# Side chains at work between an antibody and an SHSP domain

We start with an antibody Fv sitting against the strands and loops of an SHSP domain-containing protein from Acidobacteriota. Every structure and every verdict on binding here comes from prediction, not measurement.

The target: MPVNRRLRPSQRLWCPAADVYRTNDGWIVKVDLAGVNAEDIEVSLSDRTLVISGVRRDASCGEGVTTYRLEITYSRFEKAIRFPCNIEDAHLARDYRDGLLILHLRRSNTEDCD

The starting design: VH: QVQLQESGPGLVKPSETLSLTCTVSGFSVRSNDLHWVRQAPGKGLEWLGVIRLSGKKYYNTPFTSRLTISVDTSKNQFSLKLSSVTAADTAVYYCAREWDMSLDHWGQGTLVTVSS VL: EIVLTQSPDFQSVTPKEKVTITCRASQSISDRLHWYQQKPDQSPKLLIKEASESVSGIPSRFSGSGSGTDFTLTINSLEAEDAATYYCQQHSSKLVTFGQGTKLEIK

Co-folded model of the target and the binder:
Amino acid sequence: MPVNRRLRPSQRLWCPAADVYRTNDGWIVKVDLAGVNAEDIEVSLSDRTLVISGVRRDASCGEGVTTYRLEITYSRFEKAIRFPCNIEDAHLARDYRDGLLILHLRRSNTEDCD
Amino acid sequence: QVQLQESGPGLVKPSETLSLTCTVSGFSVRSNDLHWVRQAPGKGLEWLGVIRLSGKKYYNTPFTSRLTISVDTSKNQFSLKLSSVTAADTAVYYCAREWDMSLDHWGQGTLVTVSS
Amino acid sequence: EIVLTQSPDFQSVTPKEKVTITCRASQSISDRLHWYQQKPDQSPKLLIKEASESVSGIPSRFSGSGSGTDFTLTINSLEAEDAATYYCQQHSSKLVTFGQGTKLEIK
């Protein structure tokens, strides 16, 4: 692993927290995306990997203020989750409420996984 | 709120390519499986194809040589092209969103007439 | 290809009656069958998903049952606005198919 160097604040990649649940025919994925607009969330499936990506924009202020304490990361984000099965053909349903993204992945065929 | 809207020419000449666009709002074209369905006048629903979240495309068997479905993520749109049309392709064309394996939201439909 | 065959093709019905529409699949599709209502000059509307699951905003008089190859849509007390064409649809394979439709008209 190369030496981990600090990115500039505008170049930092936020990696959201996520929970993954197994269901009878697939998985439920919950991602904490507080402050992200639904239109800025992208989801992709490829082979065994689900990627949730996008940007969290800071719309709160910019003129007439000075910083006192900044702890929230406003940047691009990416969360990758690898599954024990191929998920390219999984059926996806999504719900986004209160900054929580809920994805239901359901497989049409319940094939054996690793 | 989730909405889908078909657009495109209402009249297409035989042997030409039918081209339709579905503009979506309330969700990203990258976040759901997206379908095209048509209905000839007085007839039932006929599934044309899907572009899956993975980018894979599946077309109904009679259309595999003539149908192309594509996505334009920058415009939040997906499209249908059907080549070499005949009068048999006259129909109302619907775009629809798949959620939880069913088609939960449909566009209003657009009539395309194939005529000289 | 999975073929869905609906019965009947057409039915003339009286308000307040119980109406039953059937859909038969050419091979087992588990519970991966959905029902749609299409009123004249309108887009289809999802009524029932996964054979029997209710859909938000759909009146409770609509219910579905079945699994495997034989499925039923029931309207327990028909109302005049239920005059429409009803379609079953399967999604147990990569290809989607619809039944040929069942048209209900009010007597």

Numbering is sequential along each chain, and residues without a heavy-chain or light-chain label belong to the target.

Heavy-chain R52, S54, K56 and Y58 gather around the acidic loop carrying E88 and D89. Heavy-chain L53 rests on L45 and L92, heavy-chain W99 covers A93, and heavy-chain S31 reaches R94. Salt bridges join heavy-chain D100 and light-chain E50 to R106, and light-chain R32 to D25. This is our first working design.

## 1. Heavy-chain S31N

We alter the binder by heavy-chain S31N, and its predicted grip tightens. Serine hydrogen-bonds to R94, while the longer asparagine bonds to the backbone of I41 and V43, probably anchoring the loop to that strand. Heavy-chain R30 also gains a salt bridge with E42. We keep the mutation.

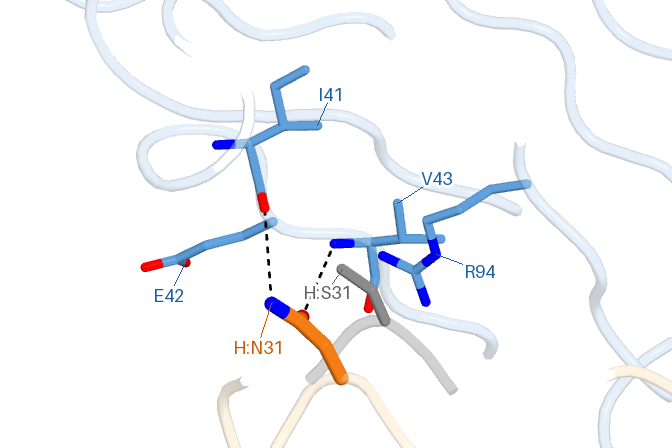
Heavy-chain S31N, with the old side chain gray, the new one orange, and target I41, E42, V43 and R94 blue. Each close-up shows one of several predicted models, with close polar atoms joined by dashes; a bond that most other predictions lack is treated as absent in the text.

## 2. Heavy-chain S54N

Predicted binding by the heavy-chain S54N variant falls far behind that of the working design. Serine fits against E88, perhaps with little room to spare, but the variant has no reliable pose to check that against.

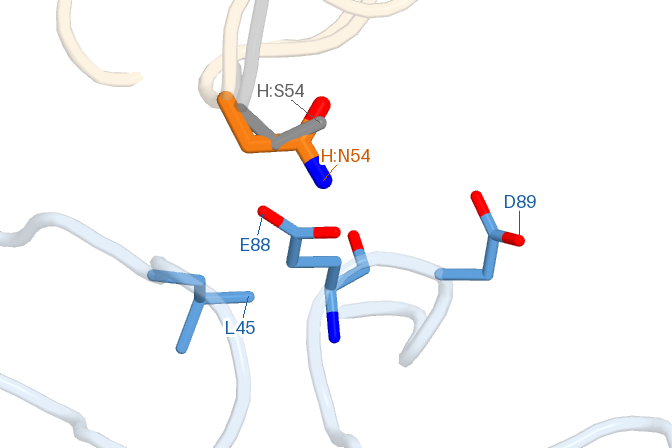
Heavy-chain S54N laid onto the earlier pose, beside target L45, E88 and D89.

## 3. Heavy-chain L53F + S54K

Here's what heavy-chain L53F + S54K does: it sharply lowers predicted affinity. The leucine lies against S44, L45 and L92, and the serine against E88. Two larger side chains may crowd this patch, though their placement is uncertain and we cannot blame either alone.

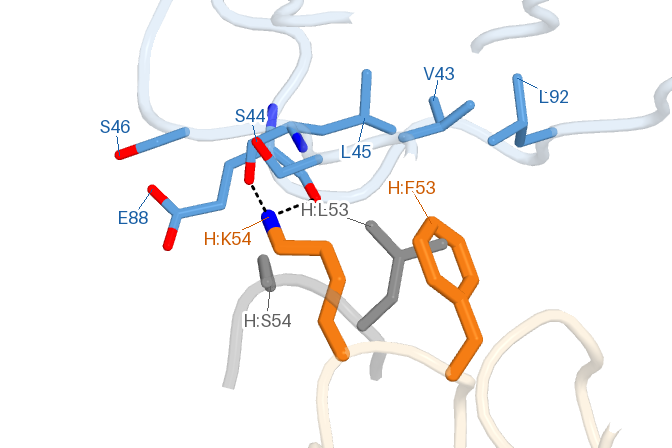
Heavy-chain L53F + S54K near target S44, L45, E88 and L92.

## 4. Heavy-chain Y58L + light-chain S93P

Given heavy-chain Y58L + light-chain S93P, computed binding drops steeply. Leucine lacks the hydroxyl that tyrosine offers D89. The serine has no lasting target contact, but proline could reshape its loop. Without a dependable pose, both explanations remain guesses.

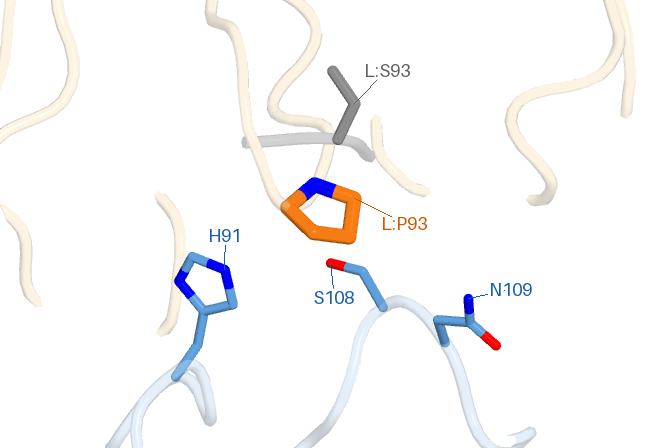
Light-chain S93P laid onto the earlier pose, near target H91, S108 and N109.

## 5. Light-chain H91S

When light-chain H91S is modeled, the complex is stabilized. The binder's histidine presses against the target's own H91, whereas serine only grazes that residue and S108. The contacts don't readily explain the gain, though relief of crowding is plausible. We carry it forward.

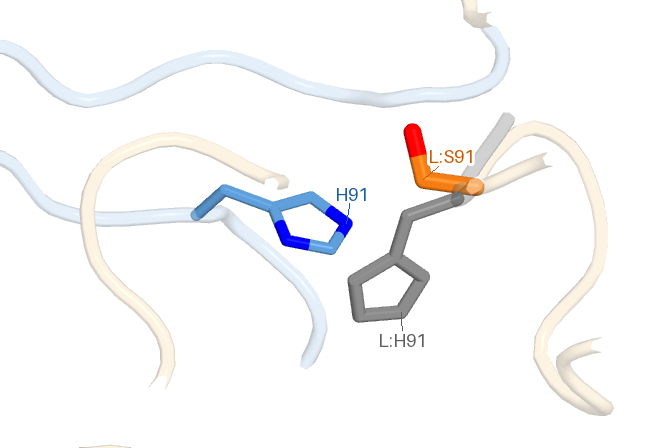
Light-chain H91S beside target H91.

## 6. Heavy-chain L53Y + light-chain R32Y

Note that heavy-chain L53Y + light-chain R32Y is expected to weaken the complex. The heavy-chain tyrosine keeps contact with L45, trades S44 for L92 and bonds to the A90 backbone. The light-chain tyrosine replaces the D25 salt bridge with a hydrogen bond. Meanwhile, heavy-chain R52 loses its bridge to D89, and heavy-chain S54 its bond to E88. Those losses may outweigh the new contacts.

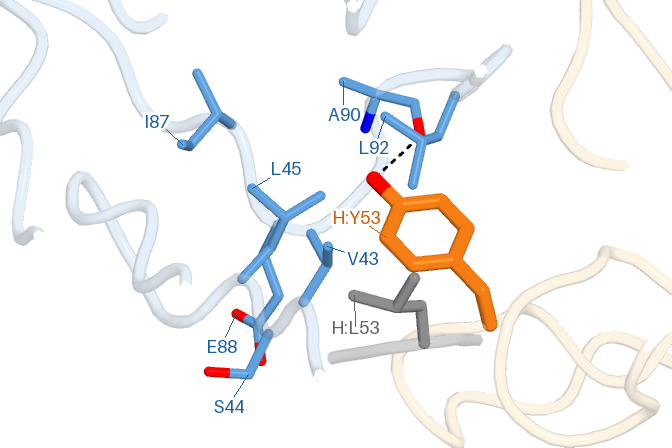
Heavy-chain L53Y among target S44, L45, E88, A90 and L92.

## 7. Heavy-chain N31Y

We change the binder by heavy-chain N31Y, and its modeled grip loosens. Tyrosine spreads over I41, E42, V43 and R94, but the backbone bond to V43 moves to E42, and heavy-chain K56 loses its bridge to D89. Touching more surface apparently doesn't make a better fit.

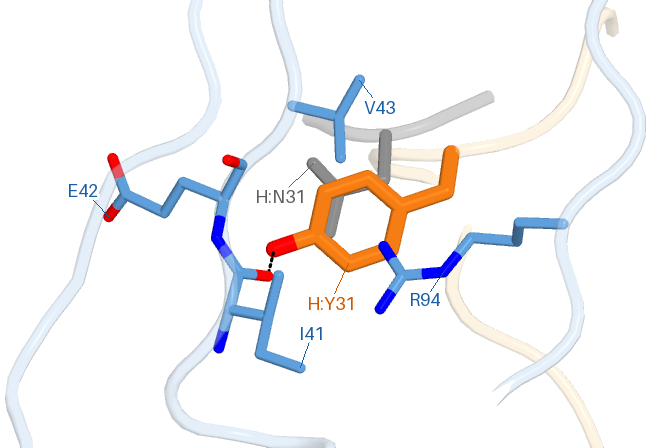
Heavy-chain N31Y with target I41, E42, V43 and R94.

## 8. Heavy-chain S54N

Now in the presence of light-chain S91, the heavy-chain S54N variant trails the working design badly in predicted binding. Serine nestles against L45 and E88 and bonds to the E88 backbone. Asparagine merely brushes L45, and heavy-chain R52 loses its bridge to D89. This spot seems sized for a small hydroxyl.

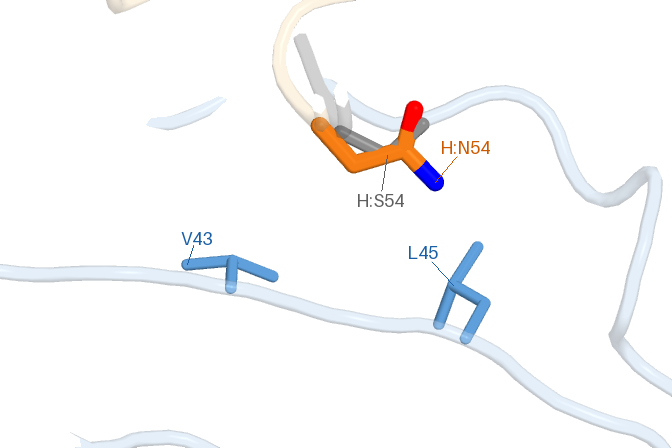
Heavy-chain S54N near target V43 and L45, with the old binder laid onto the new pose.

## 9. Heavy-chain N31D + S54N

What does heavy-chain N31D + S54N do? It greatly lowers computed affinity. Aspartate exchanges the I41 and V43 backbone bonds for a salt bridge with R94, and the new asparagine again misses the E88 bond. Since heavy-chain S54N is so costly alone, we learn little about the aspartate.

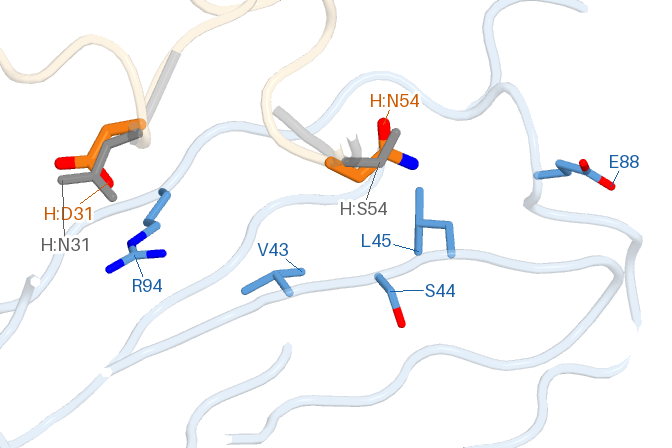
Heavy-chain N31D + S54N near target V43, L45, E88 and R94, with the old binder laid onto the new pose.

## 10. Heavy-chain N31E

With heavy-chain N31E, predicted binding stays about level. Glutamate also gives up the I41 and V43 backbone bonds for a salt bridge with R94, and the trade looks roughly even. The working design keeps asparagine.

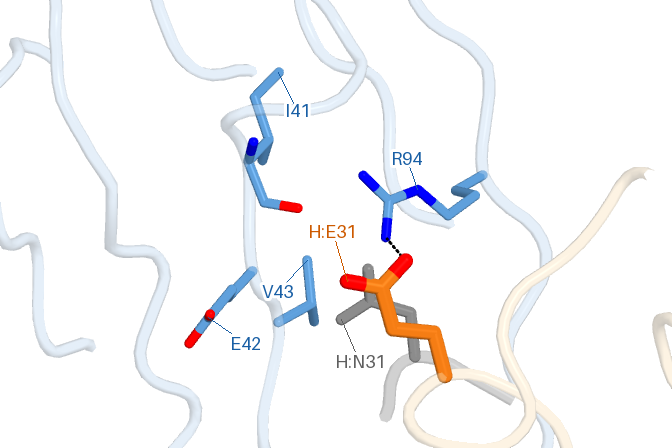
Heavy-chain N31E with target I41, E42, V43 and R94.

## 11. Heavy-chain W99I + light-chain E50H

When we model heavy-chain W99I + light-chain E50H, the complex becomes more stable. Isoleucine stays on A93 but drops tryptophan's contact with R94, and heavy-chain L53 now reaches V43. Histidine lies against R106 where glutamate made a salt bridge, perhaps affordable because heavy-chain D100 still pairs with that charge. Both mutations go forward, with the credit undivided.

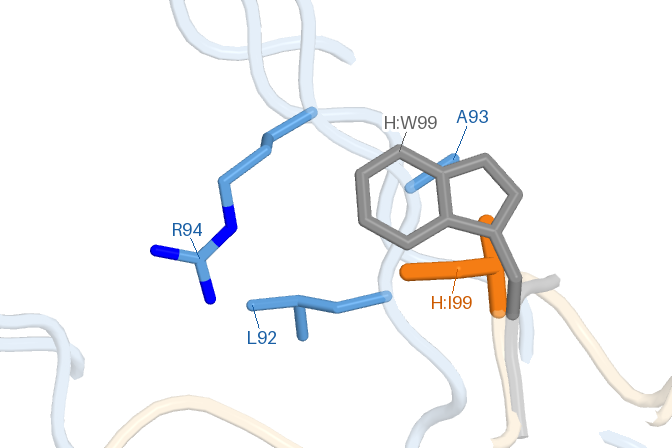
Heavy-chain W99I beside target L92, A93 and R94.

## 12. Heavy-chain N31D + light-chain R32Q

Heavy-chain N31D + light-chain R32Q is expected to weaken the complex severely. Aspartate again leaves the strand backbone to pair with R94, while glutamate retains none of arginine's contacts with D25, R106 and R107. The pose shifts, and heavy-chain R30 and R52 lose their salt bridges. Either mutation could contribute.

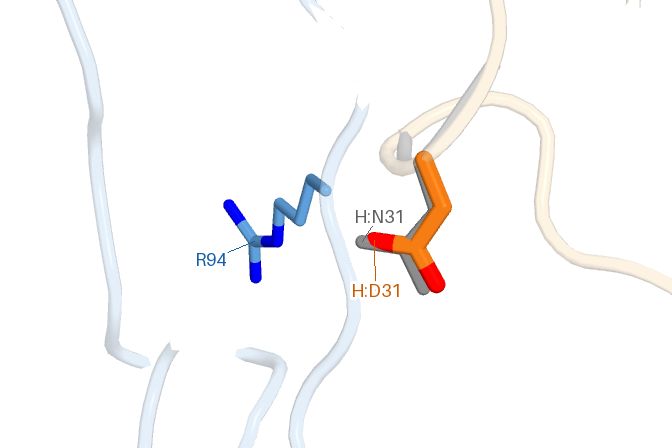
Heavy-chain N31D near target R94, with the old binder laid onto the new pose.

## 13. Heavy-chain I99W

We alter the binder by heavy-chain I99W, and its predicted hold slackens. Tryptophan touches R94 again as well as A93, but heavy-chain L53 comes off V43. Because light-chain H50 stays put, this isolates a preference for isoleucine, possibly because a smaller side chain lets the neighboring loops settle.

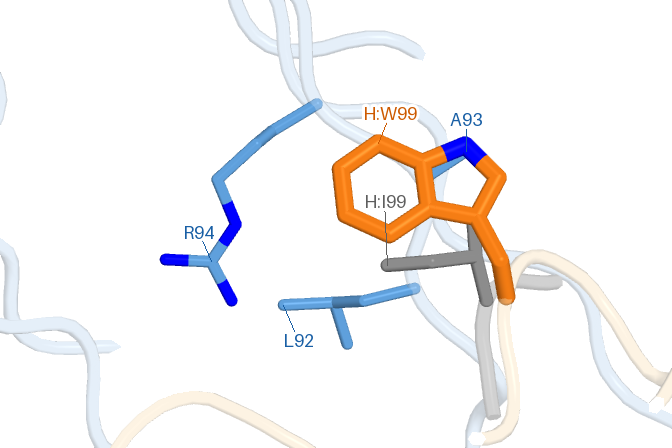
Heavy-chain I99W beside target L92, A93 and R94.

## 14. Light-chain R32S

Computed binding by the light-chain R32S variant lags far behind the working design's. Arginine bridges to D25, leans on R106 and bonds to the R107 backbone, while serine makes no lasting contact. The arginine's reach and charge appear well worth any repulsion from R106.

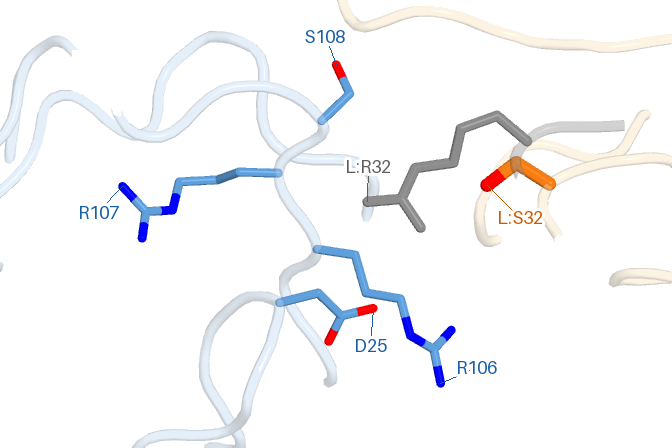
Light-chain R32S with target D25, R106, R107 and S108.

## 15. Heavy-chain N32Y

Here's what heavy-chain N32Y does: it leaves predicted affinity about unchanged. Asparagine has no regular partner on the target, whereas tyrosine rests on R94, and heavy-chain R52 adds bonds to the D89 and A90 backbone. The contacts don't tell us why this brings no gain. We stay with asparagine.

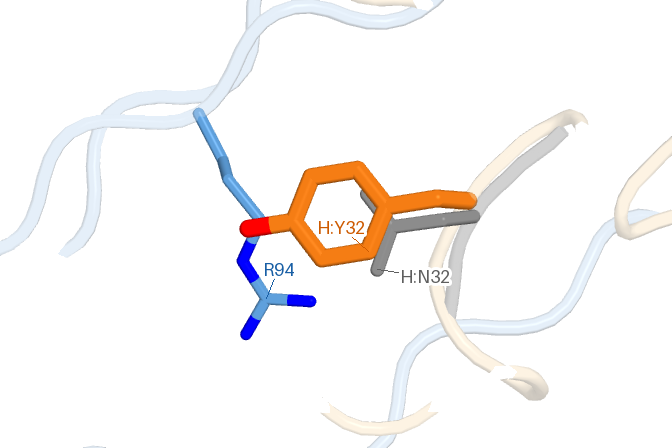
Heavy-chain N32Y beside target R94.

## 16. Heavy-chain D100N

Given heavy-chain D100N, modeled binding plunges. Aspartate bridges to R106, touches A93 and makes a backbone-to-backbone hydrogen bond with L92. Asparagine only rests against R106, and heavy-chain N31 loses its bonds to I41 and V43. The two side chains are nearly the same shape, so the missing charge is the likely cause.

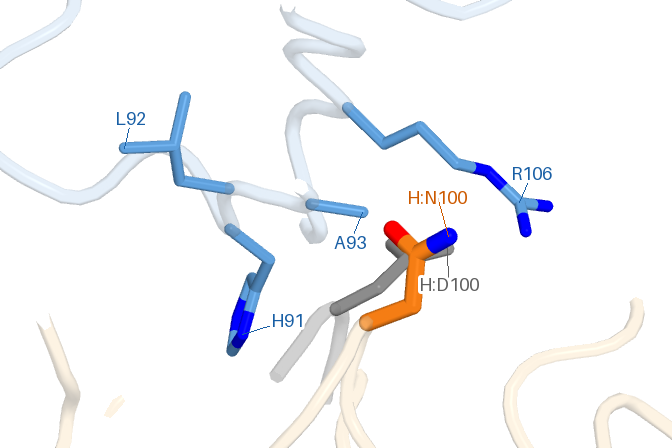
Heavy-chain D100N with target H91, L92, A93 and R106.

## 17. Heavy-chain N31F + D33S

When heavy-chain N31F + D33S is modeled, the complex is strongly destabilized. Phenylalanine covers I41, E42 and V43, but its ring cannot replace asparagine's hydrogen bonds. Serine loses aspartate's faint contact with A90 and H91. Heavy-chain R52 also loses its D89 bridge, and heavy-chain D100 its L92 bond. We cannot separate the two mutations' effects.

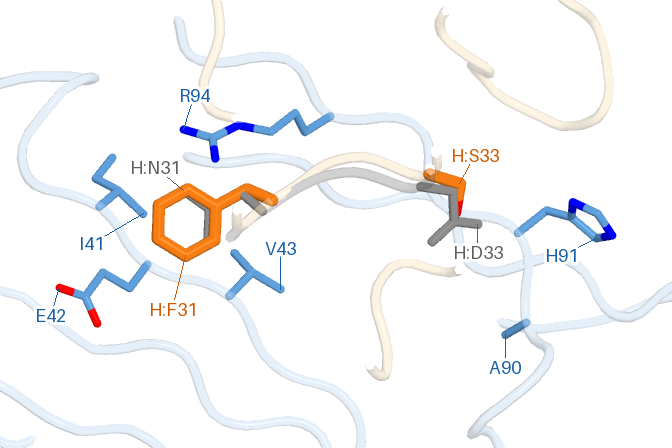
Heavy-chain N31F + D33S with target I41, E42, V43, A90, H91 and R94.

## What this target wants

The best design carries heavy-chain S31N + W99I and light-chain E50H + H91S. It is predicted to bind far better than the start, with moderate confidence in the modeled interface.

Its sequence: VH: QVQLQESGPGLVKPSETLSLTCTVSGFSVRNNDLHWVRQAPGKGLEWLGVIRLSGKKYYNTPFTSRLTISVDTSKNQFSLKLSSVTAADTAVYYCAREIDMSLDHWGQGTLVTVSS VL: EIVLTQSPDFQSVTPKEKVTITCRASQSISDRLHWYQQKPDQSPKLLIKHASESVSGIPSRFSGSGSGTDFTLTINSLEAEDAATYYCQQSSSKLVTFGQGTKLEIK

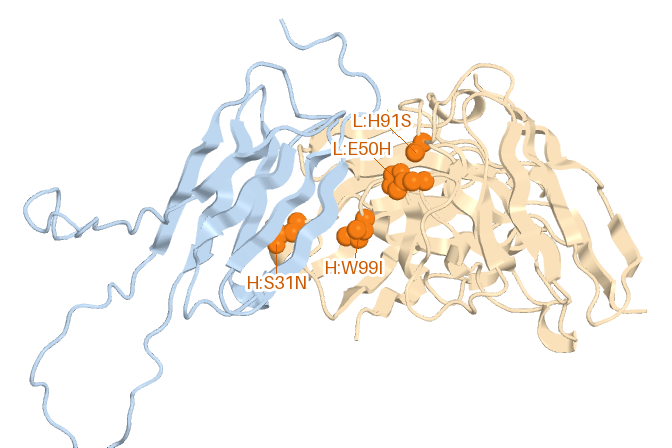
The final complex, with the target pale blue, the binder pale orange and side chains that differ from the start as orange spheres.

So what do the predictions favor? First, they favor matched charges: heavy-chain D100 for R106, and light-chain R32 for D25. A neutral replacement at either position is very costly. Heavy-chain R30 also pairs with E42, and heavy-chain R52, K56 and Y58 engage the acidic loop, though none is tested alone.

Second, they favor compact polar side chains against the target's backbone: serine at heavy-chain 54 for E88, and asparagine at heavy-chain 31 for I41 and V43. Glutamate does about as well at the latter position, pairing with R94.

Third, they favor modest size: isoleucine at heavy-chain 99 over A93, and serine at light-chain 91. Leucine remains at heavy-chain 53 against V43 and L45, where aromatics fare worse but appear only alongside other mutations.

By these predictions, we should avoid enlarging heavy-chain 54, putting a ring at heavy-chain 31, and assuming that more contact means tighter binding.